The binder covers a surface made mostly of loops on a bacterial aldo/keto reductase, where aromatic side chains lie among polar and charged ones. It is a 90-residue minibinder that meets this surface with its first and second helices.

Target sequence: MTLSFSDTYRLNNGIEMPRHGFGVYKLTDEARMRTALETAVDVGYRLFDTASFYHNEKELGDFFASSGLKRDEFFVTTKMWNTEQGYDETLRAFEKSQKKLQLDKIDLYLVHWPKQDTFFDTWRAVEKLYDEGLVRAIGVSNFEAHHLDRLRTSANVLPVVDQLETHPHFPNHLLHRYLEELHIVHQAWSPLGRGGVLQEQILIDLAEKYGKSPAQIVLRWHLQNNISIIPKSETPSRIRENAAIYDFELSEADMRQVERLNTGERVSHAPDVMYVRSEI

Starting binder sequence: MTPRERQKQKRREYNRLFDQIMVSINILTIRARAAGDTDAVEALDDANIAMFRMDDVANDLFEDPDADEEIDEIIELARQILPVLERAVQ

Predicted complex (target, then binder):
């Protein structure tokens, strides 16, 4: 499979999204964040994933304003947090994110977690922003199949992306297949399992075989499974390492070796922690 | 049990406690909204944020092989929080 760093997914609304983006979760020091972002742009990143909950939208906006990149050269994802969900709440949260990012339009706006008591009202607000042209695409994060089924009962616009915990210990294959049937892009957060998977002997052996690191094997594995990635790193050497995954290809047999790491275990929380409805 | 296996077991216990705490917070939030109790909703929203900030710390500790005592402290804190919230749900 020939892949390029500039490759995109065509989203179900017709816009193009880079397959390989840069996550800024927990990048909190302004100087280190700027160095990380400069490195990421230099090696070819053009998608940047943040959220209101990360408290770094302003710093990211300041970077874009000074970077010399034109607006159509980069793609920005942000998300509203659980306490910002609801119709009016989402509209106010969007305005705050827009100001901090210093952008007239956001490329992709996500519902961060499926709060089932509010996500219909949240989605109505997100659809309004989409209809007004304030967001180029709208999506969700941490939605399971049953959340998507419920949302679809009243949604006028389907989400373009579902951003999910995905790594070799938790590849999430059933949901991935469901998303493919709906033409929703599967985007992995914590694509390296917060480092927990990188010590597995299978990945160490594959890294030696291909002359790569275990992290590079895992990131390539996602892309070959047609899963978008947004790895996070703040050191220049790791940022360059995570980008250098386009000069090799995992064989089908080696892809199956990585699949043997599937335990079905998350490193984080099941989305149903946001399950609480009036029927309780 | 290896140190890695012990850490995974502690992560499972922590995640179980965290998830039960969040279910309790969400139930109380829905009730406070239905009652029009805006002060309680604000306090519960603050608790939601605080829990996920604690989760950020916990996740860093689980990546540190030398942090067993700190991990045990966070697990114990969660064990103390959960019964208080579960009683409030009753």
């Amino acid at each position: 499979m020939t892949l390029s760093f500039s490759d995109t997914y065509r989203l179900n609304n017709g816009i193009e999204m880079p397959r390989h983006g840069f996550g800024v979760y927990k990048l909190t020091d302004e100087a280190r964040m700027r160095t990380a972002l400069e490195t990421a742009v230099d090696v070819g990143y053009r998608l940047f994933d943040t959220a209101s909950f990360y408290h770094n939208e302003k710093e990211l906006g300041d970077f874009f304003a000074s970077s010399g990149l034109k607006r159509d050269e980069f793609f920005v994802t942000t998300k509203m947090w659980n306490t910002e969900q609801g119709y009016d709440e989402t509209l106010r949260a969007f305005e705050k994110s827009q100001k901090k990012l210093q952008l007239d339009k956001i490329d992709l706006y996500l519902v961060h977690w499926p709060k089932q008591d509010t996500f219909f009202d949240t989605w109505r607000a997100v659809e309004k922003l989409y209809d007004e042209g304030l967001v180029r695409a709208i999506g969700v994060s941490n939605f399971e199949a049953h959340h998507l089924d419920r949302l679809r009962t009243s949604a006028n616009v389907l989400p373009v992306v579902d951003q999910l915990e995905t790594h070799p210990h938790f590849p999430n294959h059933l949901l991935h297949r469901y998303l493919e049937e709906l033409h929703i892009v599967h985007q992995a957060w914590s694509p390296l399992g917060r480092g927990g998977v990188l010590q597995e002997q299978i990945l160490i052996d594959l890294a030696e075989k291909y002359g790569k690191s275990p992290a590079q094997i895992v990131l390539r594995w996602h892309l070959q499974n047609n899963i978008s990635i947004i790895p996070k790193s703040e050191t220049p050497s790791r940022i360059r390492e995570n980008a250098a995954i386009y000069d090799f290809e995992l064989s089908e047999a080696d892809m199956r070796q990585v699949e043997r790491l599937n335990t079905g275990e998350r490193v984080s929380h099941a989305p149903d922690v946001m399950y609480v409805r009036s029927e309780i | 049990m290896t140190p890695r296996e012990r850490q995974k077991q502690k992560r499972r216990e922590y995640n179980r406690l965290f998830d039960q705490i969040m279910v309790s917070i969400n139930i109380l939030t829905i009730r406070a909204r239905a009652a029009g109790d805006t002060d309680a909703v604000e306090a519960l929203d603050d608790a939601n944020i605080a829990m996920f900030r604690m989760d950020d710390v916990a996740n860093d500790l689980f990546e540190d092989p030398d942090a067993d005592e700190e991990i045990d402290e966070i697990i114990e804190l969660a064990r103390q929080i959960l019964p208080v919230l579960e009683r409030a749900v009753q």

All structures and effects on binding described here come from computer prediction, with no laboratory measurement behind them. Each variant is made from, and compared with, the reference: the best design so far, initially the starting binder. Edits always name binder residues.

Problem: What does D45I+D56S, a pair of edits in helix 2, do to the starting design?

Solution: The pair is predicted to be harmful. In the reference, D45 rests against target T83, while D56 hydrogen-bonds to target Y25 and, through its backbone, to target K26. The variant cannot be placed reliably on the target, so its contacts are unknown and neither edit can be singled out.

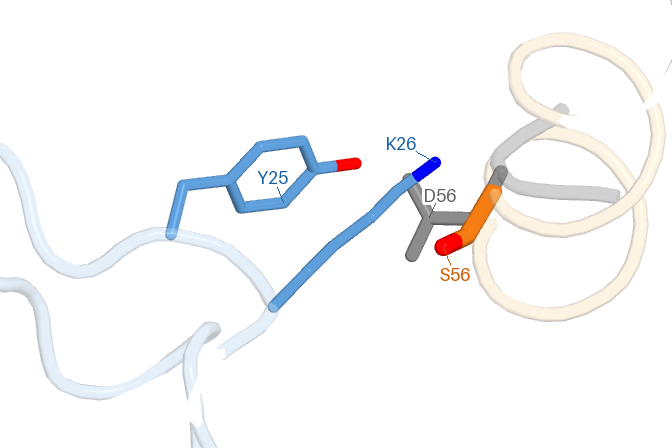
D56S is shown with target Y25 and K26, with the old side chain gray, the new one orange and the target's residues blue. These views use one predicted model apiece and draw its polar contacts as dashes; the description keeps to bonds found in a majority of the models.

Problem: How does A34R in helix 1 fare?

Solution: It is predicted to be very helpful and becomes the reference. Alanine has no steady contact here, whereas arginine forms a salt bridge with target E279 and a hydrogen bond to its backbone. The long, positive side chain probably adds an anchor beyond alanine's reach, outweighing the loss of packing between binder E63 and target R194.

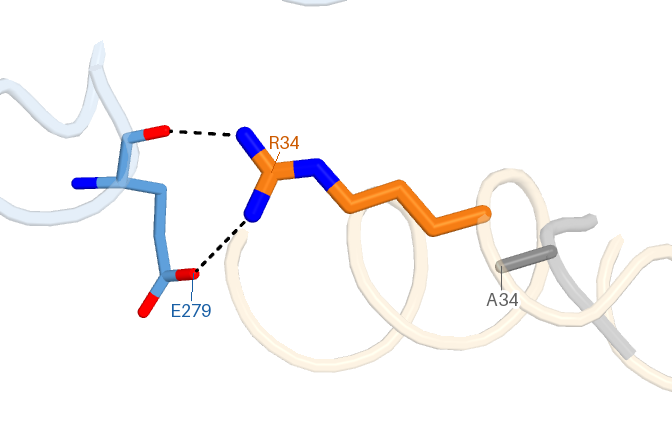
A34R is shown with target E279.

Problem: What follows from D19Q in helix 1?

Solution: This edit is predicted to be very harmful. D19 hydrogen-bonds to target H269 and lies against target V273; glutamine keeps only the V273 contact. A short carboxylate seems to suit the histidine better than a longer, neutral amide. A new contact between binder N48 and target T83 does not compensate.

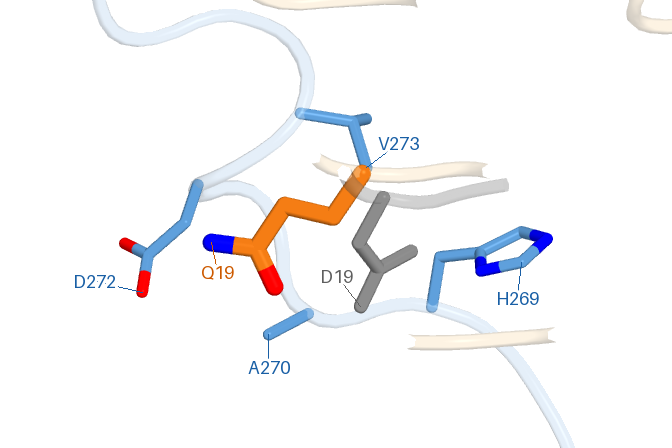
D19Q is shown with target H269, A270, D272 and V273.

Problem: N26V+N48L changes a residue in each of helices 1 and 2. What is the result?

Solution: Together, the edits are predicted to be very harmful. N26 hydrogen-bonds to the backbone of target V273 and touches target M274, and N48 hydrogen-bonds to target W81 and N82. Valine and leucine side chains cannot make such bonds, which may be why no dependable pose emerges. This variant does not separate their effects.

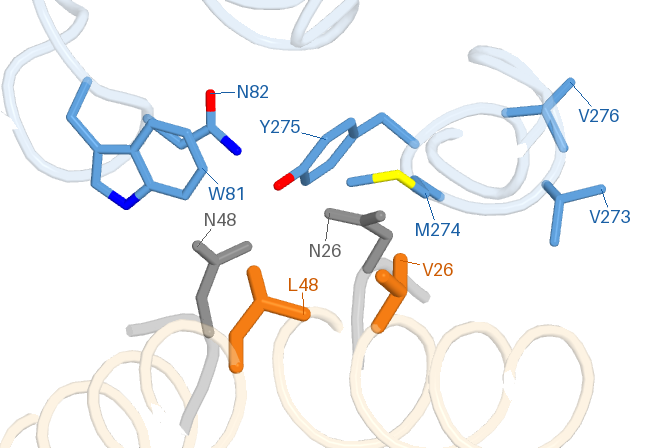
N26V+N48L is shown with target W81, N82, V273, M274, Y275 and V276.

Problem: D55E lengthens an acidic side chain in helix 2. How does the design respond?

Solution: The extra length is predicted to be very harmful. Like aspartate, glutamate hydrogen-bonds to and rests against target H269, and it adds a salt bridge with target R194. Binder V23 and R31 also gain contacts with target V273 and E279, respectively. These contacts do not explain the decline.

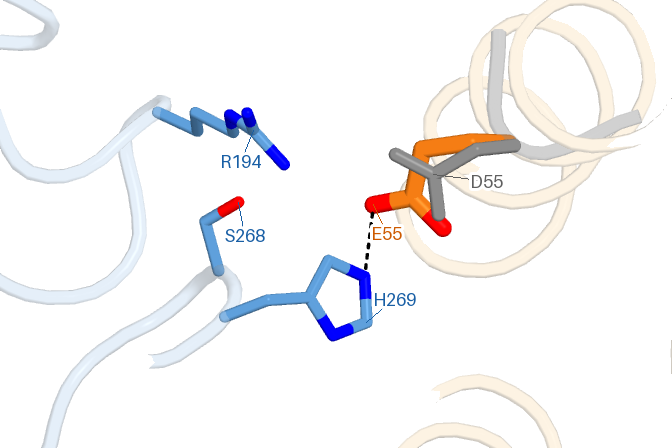
D55E is shown with target R194, S268 and H269.

Problem: What is the effect of D45S in helix 2?

Solution: Serine is predicted to be very harmful here. D45 sits against target T83, and with this single edit the binder's placement becomes uncertain. Serine may be too small to preserve the fit, though there is no reliable structure to confirm that.

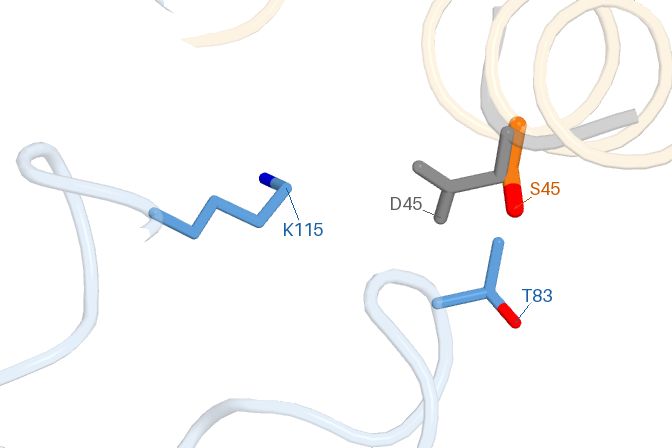
D45S is shown with target T83 and K115.

Problem: How does R34A+D55N, spanning helices 1 and 2, compare with the reference?

Solution: The combination is predicted to be very harmful. It removes the arginine that pairs with target E279 and neutralizes the aspartate bonded to target H269, leaving no trustworthy pose. Undoing A34R could account for the loss by itself, so the effect of D55N remains open.

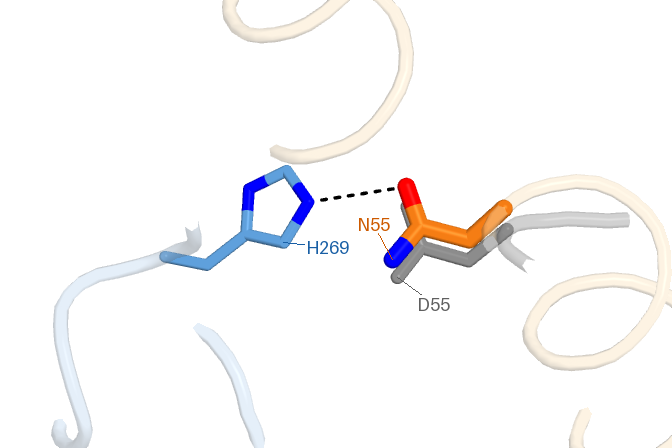
D55N is shown with target H269.

Problem: What happens with D19M in helix 1?

Solution: Methionine is predicted to be harmful. It lies against target D272 and V273 but lacks aspartate's hydrogen bond to target H269. As with glutamine, packing appears to be a poor substitute for that bond.

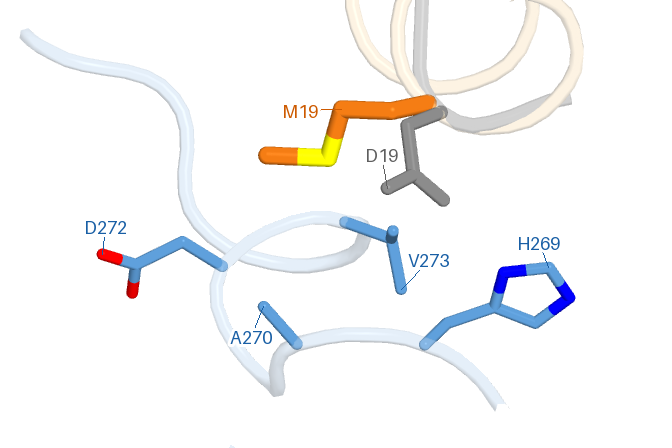
D19M is shown with target H269, A270, D272 and V273.

Problem: What comes of I30R+D60E, in helices 1 and 2 respectively?

Solution: These edits are predicted to be very harmful. I30 nestles against target Q116, D117 and E279, whereas arginine only grazes target D117, V276, R277 and S278. E60 keeps the salt bridge to target K26 but loses aspartate's packing against it. Looser contact at either position could be responsible.

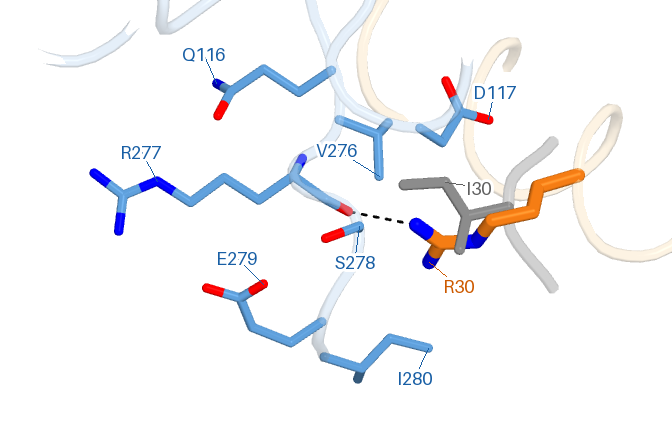
I30R is shown with target Q116, D117, V276, R277, S278, E279 and I280.

Problem: Both edits in F52I+E63Q fall in helix 2. How does this variant do?

Solution: The change is predicted to be very harmful. Binder F52 fits against the target's aromatic F53, W81 and W113, while E63 only brushes target R194. The variant has no well-defined pose. Losing the broad phenyl ring is the likelier cause, although neither edit is tested alone.

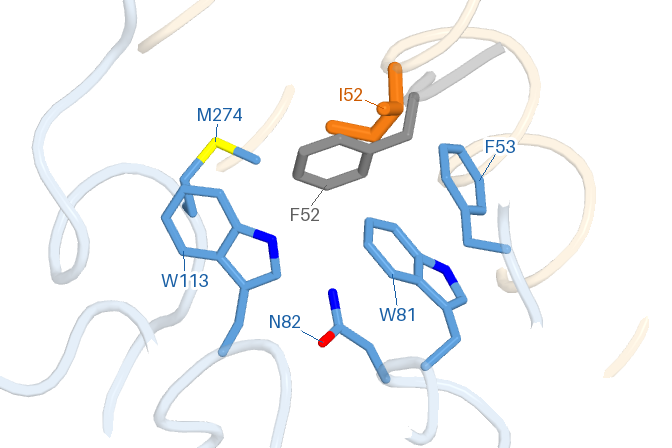
F52I is shown with target F53, W81, N82, W113 and M274.

Problem: What does D56E do in helix 2?

Solution: It is predicted to be harmless, leaving the design about level with the reference, and is not carried forward. Glutamate preserves the hydrogen bonds and packing with target Y25 and K26 and also reaches target F53. Binder R31 gains a salt bridge with target E279. This site apparently has room for either acid.

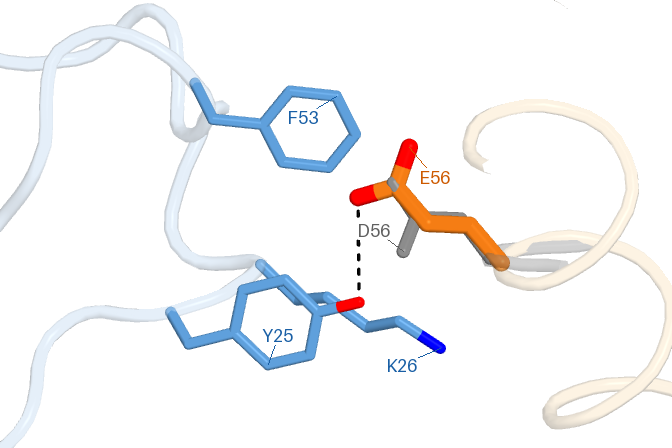
D56E is shown with target Y25, K26 and F53.

Problem: What is the outcome of R34L+D45Q, in helices 1 and 2?

Solution: This pairing is predicted to be very harmful. Leucine cannot reproduce arginine's polar bonds to target E279, and glutamine is longer than the aspartate beside target T83. Either change may matter, but the modelled complex is too uncertain to show new contacts.

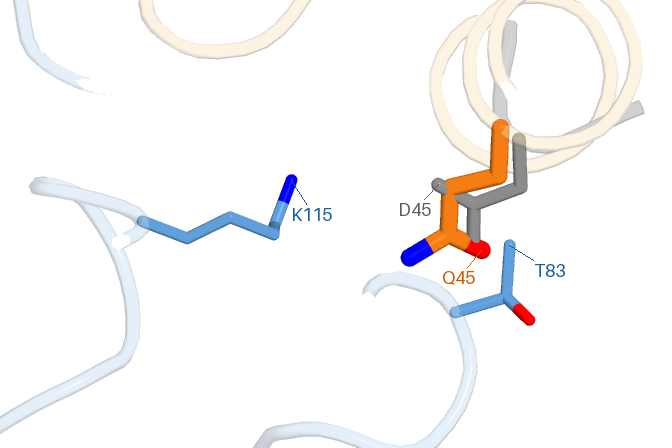
D45Q is shown with target T83 and K115.

Problem: How does N48L in helix 2 fare on its own?

Solution: Alone, it is predicted to be very harmful. Leucine cannot supply asparagine's hydrogen bonds to target W81 and N82, and again no reliable pose is found. The position seems to need a polar group. N48L could also explain the result of N26V+N48L, leaving N26V unresolved.

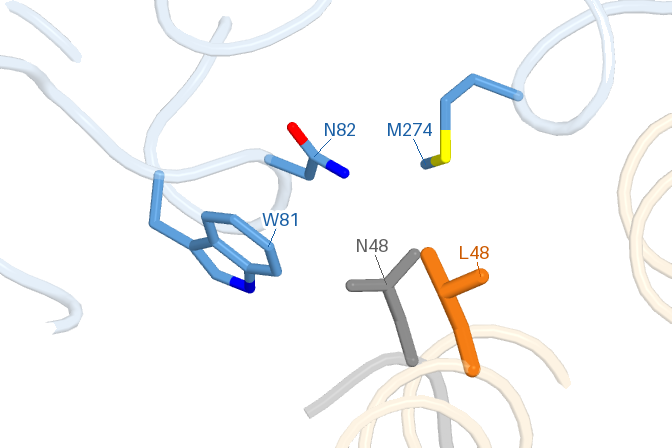
N48L is shown with target W81, N82 and M274.

Problem: What does R12N in helix 1 do to the design?

Solution: It is predicted to be harmful. R12 forms a salt bridge with target E265, whereas the shorter, neutral asparagine makes no lasting contact. Binder K8 pairs with E265 instead, apparently without fully replacing the arginine.

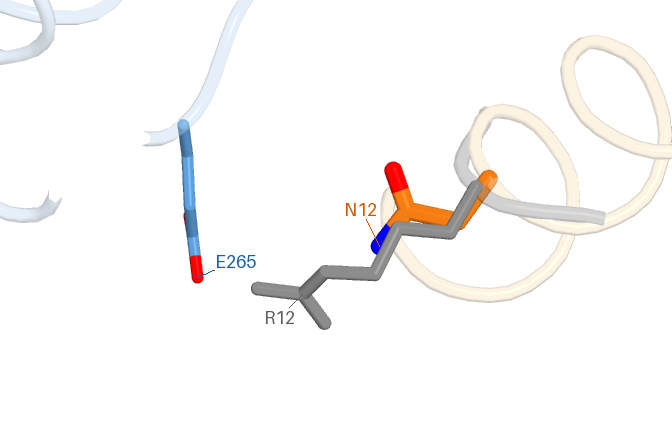
R12N is shown with target E265.

Problem: D45N+N48D swaps an acid and an amide about a turn apart in helix 2. What is the effect?

Solution: The swap is predicted to be very helpful, and this variant, which retains A34R, becomes the reference. N45 still rests on target T83. D48 keeps the hydrogen bonds to target W81 and N82 and now also packs against N82. Elsewhere, binder R11, R12 and N15 gain packing with target V267, E265 and S268, respectively, while binder N26 loses its bond to the target V273 backbone and I27 leaves target V276.

Both edits nearly preserve shape, so the charge may simply be better placed at position 48, where a carboxylate can accept strong hydrogen bonds. Neither edit can be credited alone.

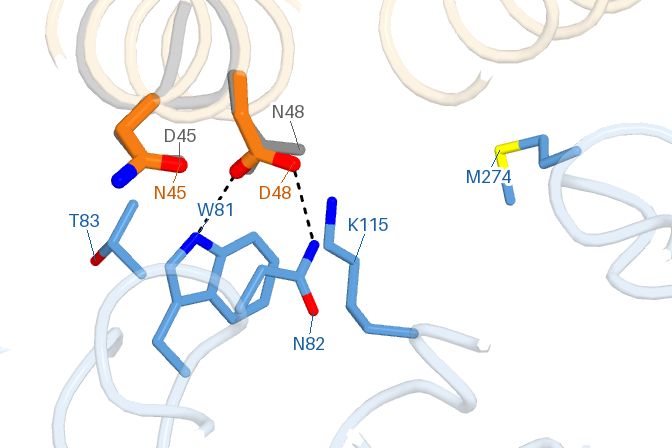
D45N+N48D is shown with target W81, N82, T83, K115 and M274.

Problem: How does D19T+R31L, with both edits in helix 1, compare with this reference?

Solution: The two edits are predicted to be very harmful. D19 now hydrogen-bonds to target H269 and the backbone of target A270, and packs against target H269, V273 and M274. Threonine only touches target D272 and V273. Position 31 has no steady contact before or after.

Binder R11, R12 and N15 also lose contacts around target E265 and V267, despite gains by binder K8, F18 and N26. The loss of D19's bonds is the likelier cause, in line with D19Q and D19M, but R31L may contribute.

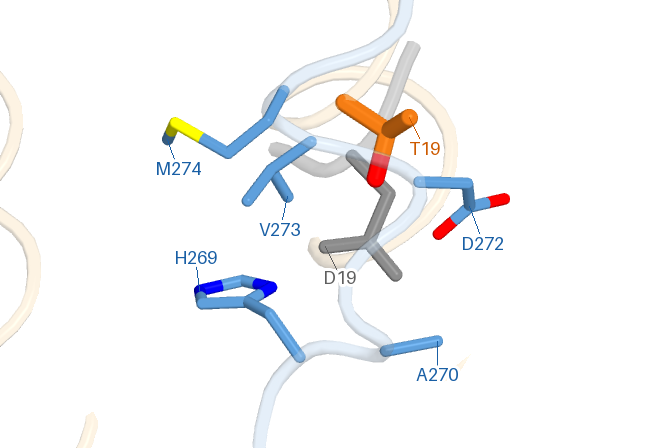
D19T is shown with target H269, A270, D272, V273 and M274.

The best design overall carries A34R+D45N+N48D and is predicted to be far better than the start, with a confidently modelled interface.

Final binder sequence: MTPRERQKQKRREYNRLFDQIMVSINILTIRARRAGDTDAVEALNDADIAMFRMDDVANDLFEDPDADEEIDEIIELARQILPVLERAVQ

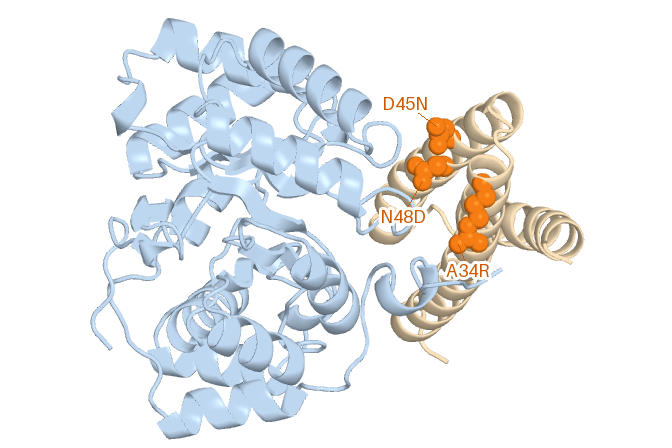
The whole final complex is shown with the target pale blue, the binder pale orange and the side chains of A34R+D45N+N48D as orange spheres.

On helix 1, the predictions favor aspartate at position 19 to hydrogen-bond with target H269, and arginine at 12 to pair with target E265. Arginine is also favored at 34, although the link to target E279 seen on its introduction is not among the final design's steady contacts. Isoleucine at 30, beside target D117, seems worth keeping, on the evidence of a paired edit only.

On helix 2, they favor asparagine at 45 against target T83 together with aspartate at 48 against target W81 and N82. Aspartate is preferred to glutamate at 55, beside target H269, while either acid suits position 56, beside target Y25 and K26. Phenylalanine at 52 appears to suit the target's F53, W81 and W113, again judging from a paired edit.

The predictions argue against giving up the hydrogen bonds at 19 or 48 for nonpolar contact, shrinking 45 to serine, or replacing the arginine at 12 with a short amide. Extra contacts alone are no guarantee of improvement, as D55E shows. As modelled, this target favors short, precisely placed polar side chains around an aromatic contact, with arginines reaching its outlying glutamates.